# Side-chain replacements in a minibinder for a carrier domain-containing protein

The target is a carrier domain-containing protein, or possibly one domain of it, with this sequence: MKPLNEAEARSLVEEAIAQVVPDADFTLVGPDDKFRDVLELDSLDFLSLVELLSERAGIRIDEEDYPDLTTLSATTRFLVERTGGGRGA

The starting binder has 94 residues: PRPLPLAERRELQRKHRKEFKEIFREFREELRRRLRERGVSEEYIDEHAYKPLARLALKYIGVLIEEPDGKEIFREALVELVDELVEAYRRAQQ

In silico complex, binder last:
């Protein structure tokens, strides 16, 4: 597991989404928009995204974590916190 | 079917992305139809059915992509999932 700063986490998130939805237009997605709705990700896309995030960030992501993965900002924050060694874990 | 290592599953999905999404869409419509025929509401289907289906499809990706009868094999698992969702729906209605 490698700690990610905010910029690295944001880049990882956007790169993973782009792999799942190659035609994603991020100019349509504000940082607090629900990107799954804006980019029309179905359940297969979302689970594929979760797997990519888990592998590339080196962290475990369970279904109970999914509510934290709704916006670009929240997903970025989740990765920063989870890869930073989980303070208070 | 035997679970594939995650790296192998991801490689199949990367190589066959469009084909696998088309297969998933096909079975999503079949799952929806079967659940509606059993009286499951559209709302319950939209909220509860598609994540389990996606997990099942990912589990079977090797069969679905590589086996000539892969869809027929997958459909057996799909029917089991339909039964499970119908039972869960009926319990939720009580």
């Amino acid at each position: 597991m490698k700690p990610l700063n905010e910029a690295e986490a944001r880049s990882l998130v956007e790169e993973a989404i782009a792999q799942v939805v190659p035609d994603a237009d991020f100019t349509l997605v504000g940082p607090d928009d629900k990107f799954r709705d804006v980019l029309e990700l179905d359940s297969l896309d979302f689970l594929s995204l979760v797997e990519l995030l888990s592998e590339r960030a080196g962290i475990r992501i369970d279904e109970e974590d999914y509510p934290d993965l709704t916006t670009l900002s929240a997903t970025t924050r989740f990765l920063v916190e989870r890869t930073g060694g989980g303070r208070g874990a | 079917p035997r679970p594939l290592p995650l790296a192998e599953r991801r490689e199949l999905q990367r190589k066959h992305r469009k084909e696998f999404k088309e297969i998933f869409r096909e079975f999503r419509e079949e799952l929806r139809r079967r659940l509606r025929e059993r009286g499951v509401s559209e709302e319950y289907i939209d909220e509860h059915a598609y994540k389990p289906l996606a997990r099942l499809a990912l589990k079977y990706i090797g069969v679905l992509i590589e086996e000539p009868d892969g869809k027929e094999i997958f459909r057996e698992a799909l029917v089991e999932l339909v039964d499970e969702l119908v039972e869960a729906y009926r319990r939720a209605q009580q």

The site is mostly helical. It centers on target L44 and L47, with S43, S48 and L52 alongside and the acidic D42, D45, E51, E55 and E63 around them. The binder meets it with its first two helices.

All structures and binding outcomes described here come from computation, and none is measured. Each variant makes one replacement in the working design, meaning the best binder so far.

1. One would expect the F24->P variant to bind far more weakly than the starting design. Binder F24, in helix 1, rests against target L44, and with proline no reliable bound arrangement emerges. Proline removes the aromatic ring and lacks the backbone NH that a helix needs, so both packing and fold may suffer.

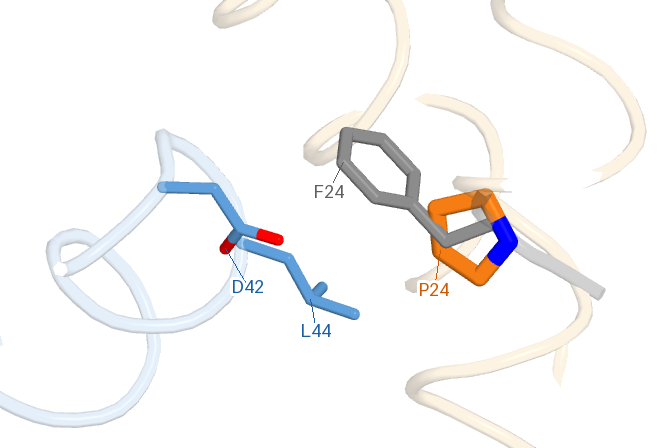
F24->P, overlaid on the earlier design's pose near target D42 and L44, with the old side chain gray, the new one orange and target residues blue. The close-ups each come from a single predicted structure, whose polar contacts are dashed; some don't hold up in repeat predictions, and the text doesn't count them.

2. Judged against the working design, the R10->L variant's predicted hold on the target is firmer. This helix 1 position gives up a salt bridge to target E55 but still touches target L52, for which leucine is plausibly a better hydrophobic partner. Two new contacts may also help: binder L6 meets target E51, and binder R17 pairs with target D45. The replacement is carried forward.

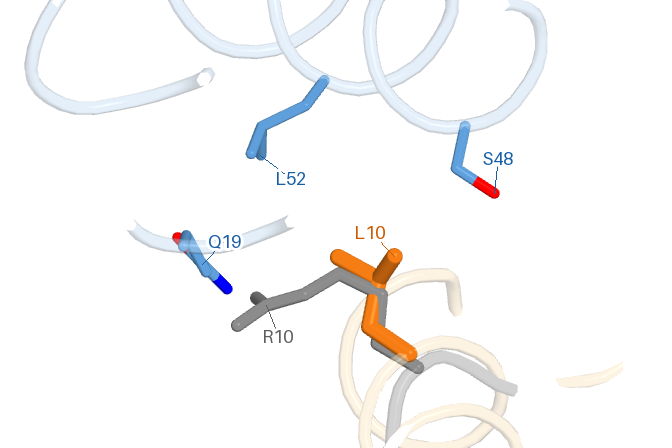
R10->L near target Q19, S48 and L52, with the old binder overlaid on the new pose.

3. In comparison to the working design, the binder carrying Q13->H shows a large loss of predicted affinity. Binder Q13, in helix 1, hydrogen-bonds to target S48, whereas histidine leaves the binding geometry uncertain. Its ring can form hydrogen bonds too, but probably cannot put its polar atoms where the flexible glutamine does.

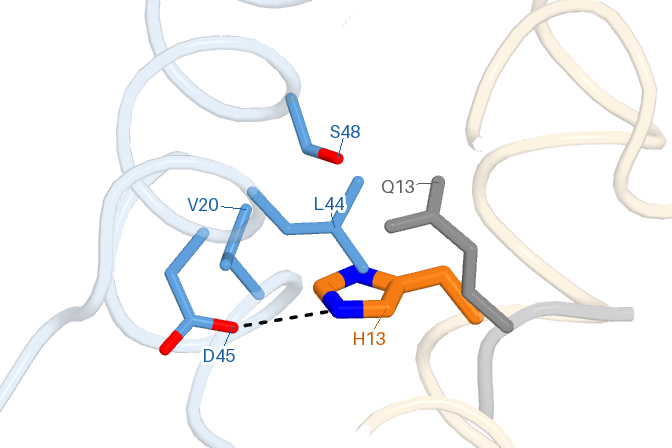
Q13->H beside target V20, L44, D45 and S48.

4. Under L58->Y, modelled binding is far worse. Binder L58, in helix 2, lies against target L44 and L47, making a small cluster of leucines. The tyrosine variant has no dependable placement on the target, perhaps because a long, flat ring with a polar tip fits this cluster poorly.

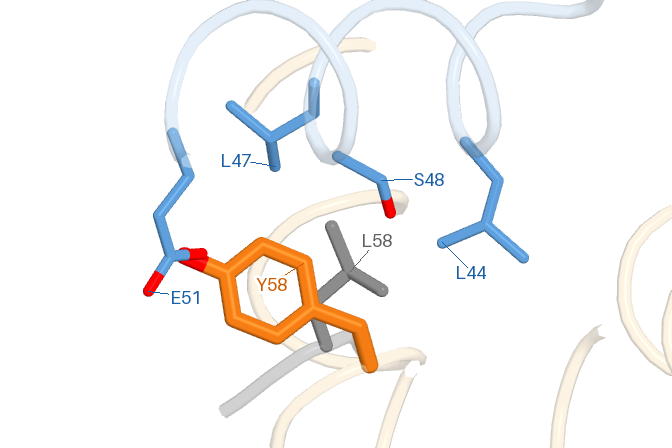
L58->Y among target L44, L47, S48 and E51.

5. The Q13->S variant is expected to bind much more weakly than the working design. No trustworthy complex is obtained. Serine is polar but considerably shorter than glutamine, so it likely cannot reach from helix 1 to preserve the hydrogen bond with target S48.

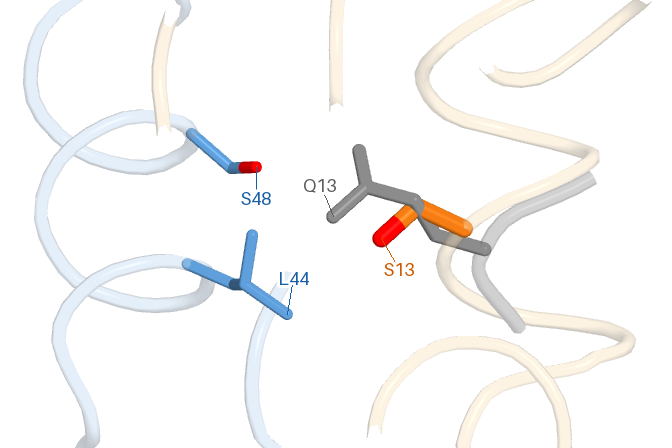
Q13->S, overlaid on the earlier design's pose, with target L44 and S48.

6. With F24->R, the computed hold on the target is far looser than the working design's. A charged side chain replaces the ring that covers target L44, and the binder can no longer be placed with confidence. Arginine prefers water or an acidic partner, which presumably makes it a poor cover for leucine.

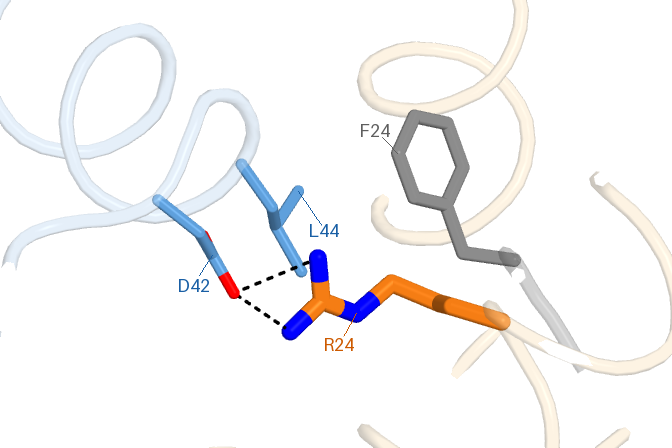
F24->R next to target D42 and L44.

7. The binder carrying Q13->M shows a steep drop in predicted affinity, and its bound position is unresolved. Methionine has roughly glutamine's length but lacks the amide that bonds to target S48. Taken with histidine and serine, this suggests that the position needs both reach and a suitable polar group.

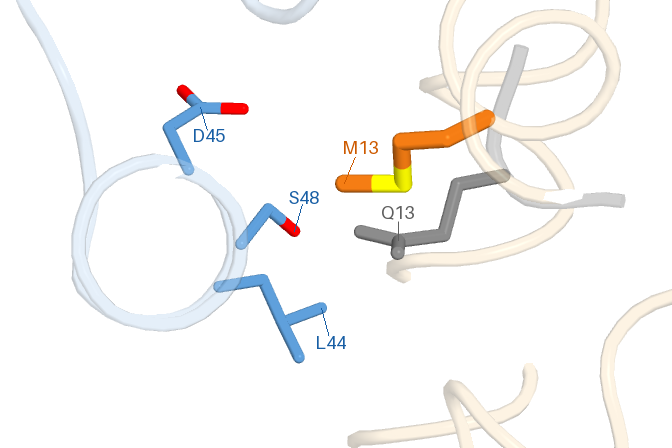
Q13->M with target L44, D45 and S48.

8. Under K21->N, binding is predicted to be much worse. From helix 1, binder K21 forms salt bridges with both target D42 and D45, while the asparagine variant yields no convincing complex. A short, neutral amide is probably no substitute for a positive charge held between two carboxylates.

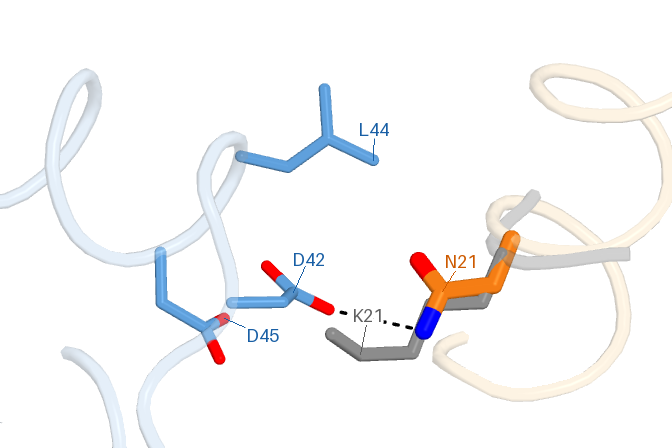
K21->N facing target D42, L44 and D45.

9. One would expect the K51->I variant to bind far more tightly than the working design. Binder K51, in helix 2, leans on target E63 and Y66, though without the salt bridge to E63 seen in the starting design. Isoleucine touches target S43 instead. A compact nonpolar group may be easier to bury here than a charge, but the contacts alone do not explain so large a gain. I51 joins L10 in the working design.

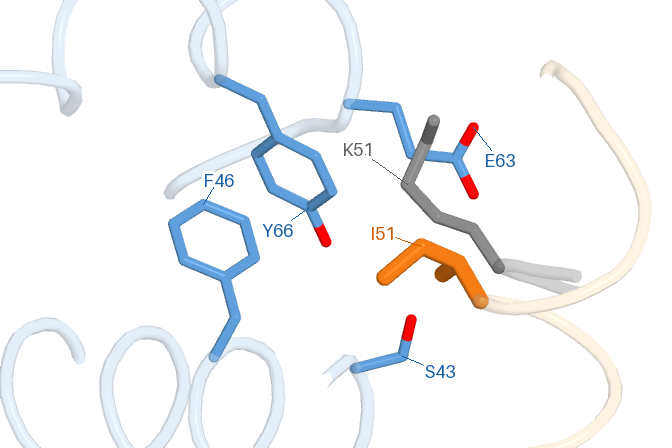
K51->I amid target S43, F46, E63 and Y66.

10. Set against the working design, the R9->W variant's modelled hold is looser. Binder R9, in helix 1, makes a salt bridge with target E51. Tryptophan lies against target S48 and E51 but offers no countercharge, and its packing apparently does not repay the lost ion pair.

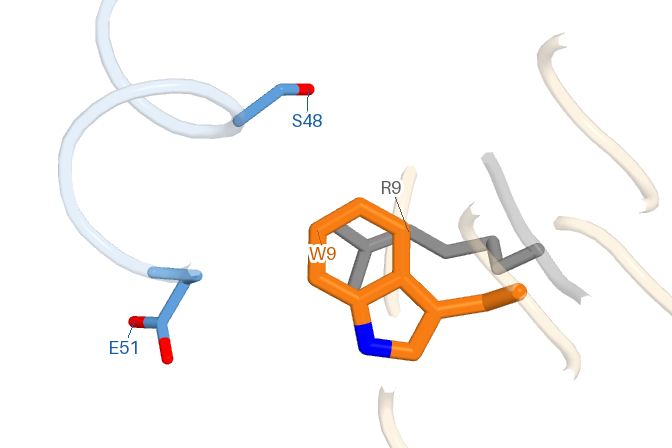
R9->W alongside target S48 and E51.

11. The binder carrying A54->W shows a large loss of computed affinity. Binder A54, in helix 2, tucks its methyl group against target S43, L44 and L47. Tryptophan gives no credible docked structure, most likely because its double ring cannot fit where the two proteins approach so closely.

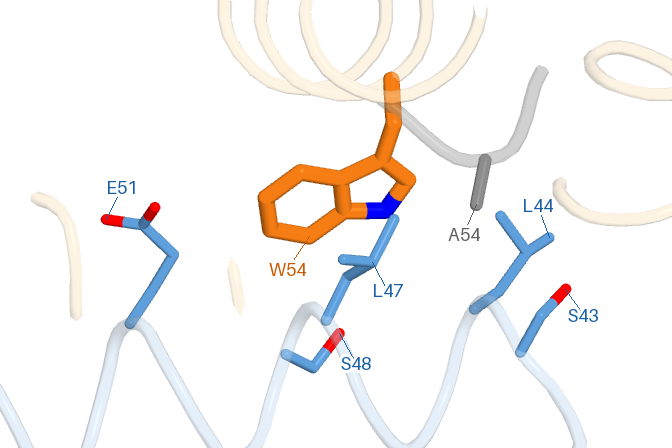
A54->W with target S43, L44, L47 and their neighbors.

12. Under R17->G, predicted binding is far worse. Binder R17, in helix 1, hydrogen-bonds to the backbone of target V20 and forms a salt bridge with target D45. Glycine keeps no consistent contact with the target. Losing both links is the likely cause, and glycine's flexibility may also weaken the helix.

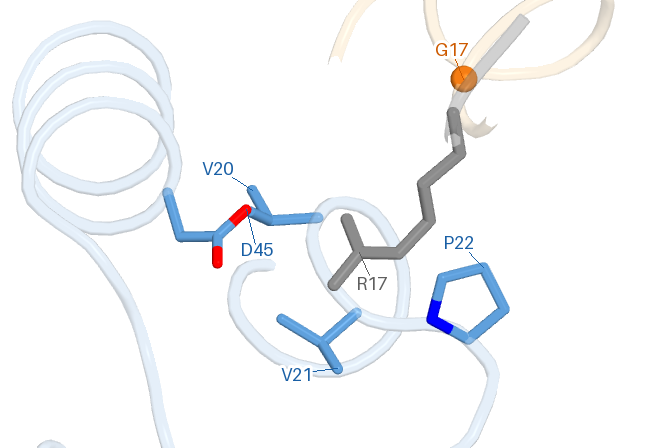
R17->G near target V20, V21, P22 and D45.

13. The Y50->E variant is expected to bind more tightly than the working design. Binder Y50, in helix 2, only grazes target S43, whereas glutamate sits against that serine and hydrogen-bonds to it. The new bond seems to outweigh two lost contacts, those of binder I51 with target S43 and binder A54 with target L44. E50 is kept along with L10 and I51.

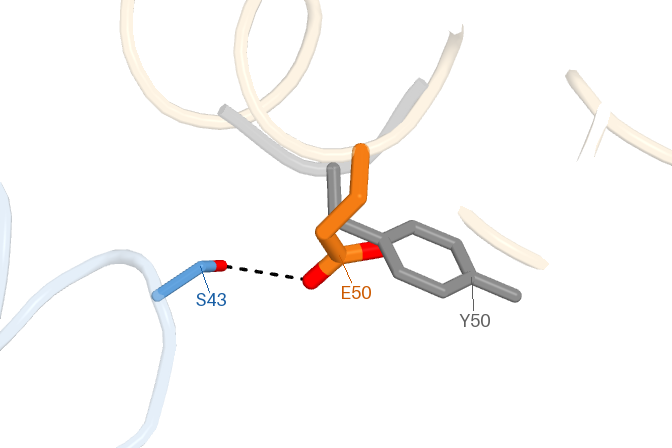
Y50->E beside target S43.

14. Judged against the working design, the L58->Q variant's predicted hold is looser. Glutamine stays against target L44 and hydrogen-bonds to target E51, but loses target L47. Binder E50 also stops packing against target S43, while binder R17, K21 and F24 pick up contacts with target V21, the E40 backbone and D42, respectively. These additions apparently cannot replace leucine's nonpolar fit, so more contacts need not mean a better design.

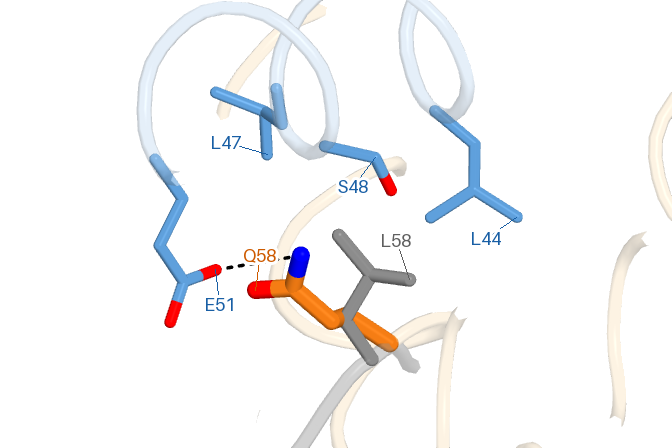
L58->Q among target L44, L47, S48 and E51.

15. Compared with the working design, the binder carrying L6->F shows a large loss of modelled affinity. Binder L6, early in helix 1, touches target E51, L52 and E55, and phenylalanine retains only the first two. Binder L10 also parts from target L52, although binder R14 gains a hydrogen bond to the backbone of target Q19. The bulkier ring may be shifting this end of the helix out of place.

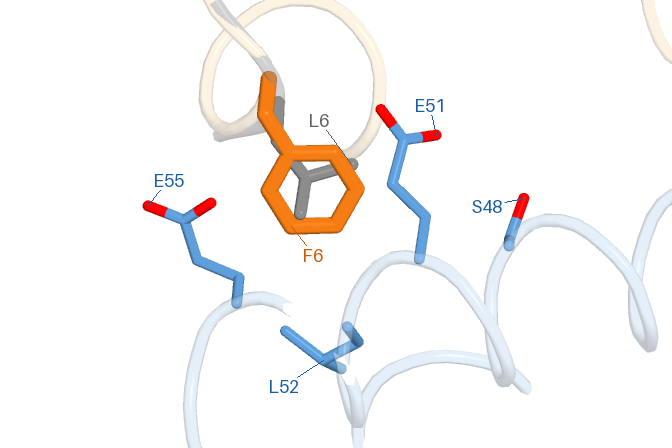
L6->F next to target S48, E51, L52 and E55.

16. Under I51->M, computed binding is essentially unaffected. In the working design, binder I51 now rests on target L47, and methionine extends this to target S43 and F46. The cost of ordering a more flexible chain may cancel the extra packing. Isoleucine stays.

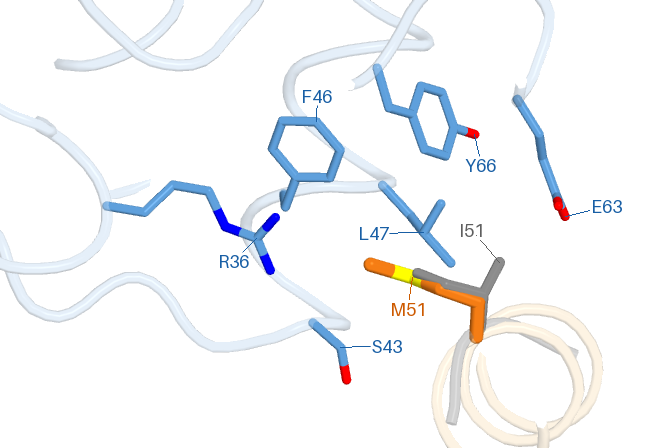
I51->M with surrounding target residues, including S43, F46 and L47.

17. One would expect the F24->L variant to bind far more weakly than the working design. Leucine still touches target L44, so the contacts do not account for the drop. Since proline and arginine also fare badly, the position probably depends on the size and shape of the phenyl ring as well as its hydrophobicity.

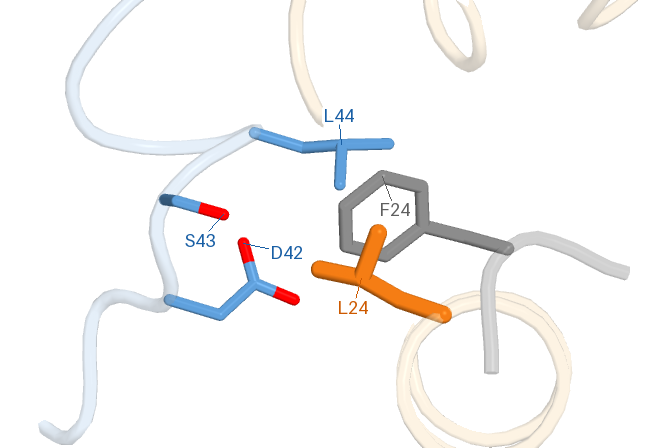
F24->L near target D42, S43 and L44.

18. With R9->K, the predicted hold is about as firm as the working design's. Lysine preserves the salt bridge to target E51. Considered alongside tryptophan, it suggests that positive charge matters more here than the particular group carrying it. Arginine is retained.

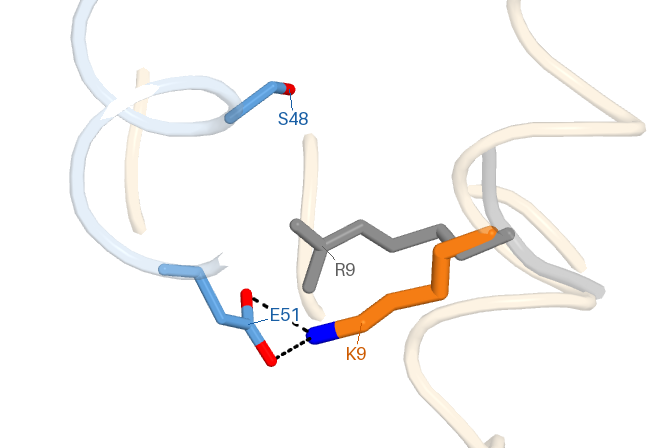
R9->K facing target S48 and E51.

19. The binder carrying L10->V shows no appreciable change in predicted affinity. Valine maintains the contact with target L52 and adds one with target Q19, so either aliphatic side chain appears to serve. The working design keeps leucine.

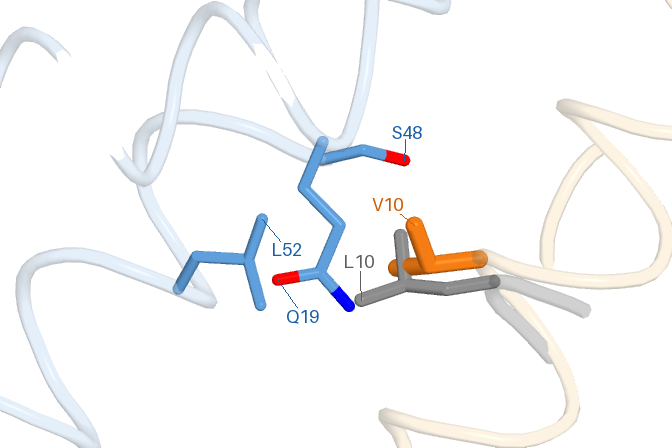
L10->V beside target Q19, S48 and L52.

The best design overall carries R10->L + Y50->E + K51->I. It has a confidently modelled interface and is predicted to bind far better than the start.

Its sequence is: PRPLPLAERLELQRKHRKEFKEIFREFREELRRRLRERGVSEEYIDEHAEIPLARLALKYIGVLIEEPDGKEIFREALVELVDELVEAYRRAQQ

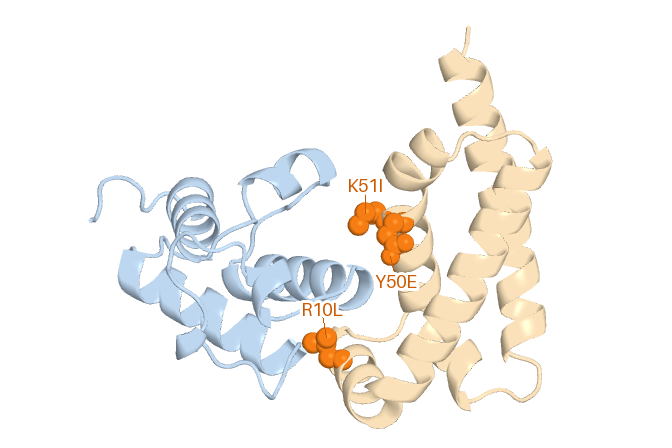
The whole final complex, with the target pale blue, the binder pale orange and the side chains from R10->L + Y50->E + K51->I as orange spheres.

For this target, the predictions favor closely fitted nonpolar side chains over the central leucines. Binder F20, F24 and L58 cover target L44, while binder I51, A54 and L58 cover target L47. Among the residues tried, the binder does best with phenylalanine at 24, a small alanine at 54, leucine at 58, and isoleucine or methionine at 51. Over target L52, the preference is for leucine at binder position 6 and leucine or valine at 10.

Around that core, the predictions favor polar groups with the reach and charge to meet their partners: binder Q13 for target S48, binder E50 for target S43, binder R17 and K21 for the acidic patch at target D42 and D45, and arginine or lysine at binder position 9 for target E51. They argue against adding aromatic bulk at binder positions 6, 54 or 58, making 58 polar, removing the positive charge at 9, 17 or 21, and replacing Q13 or F24, even with side chains that look similar.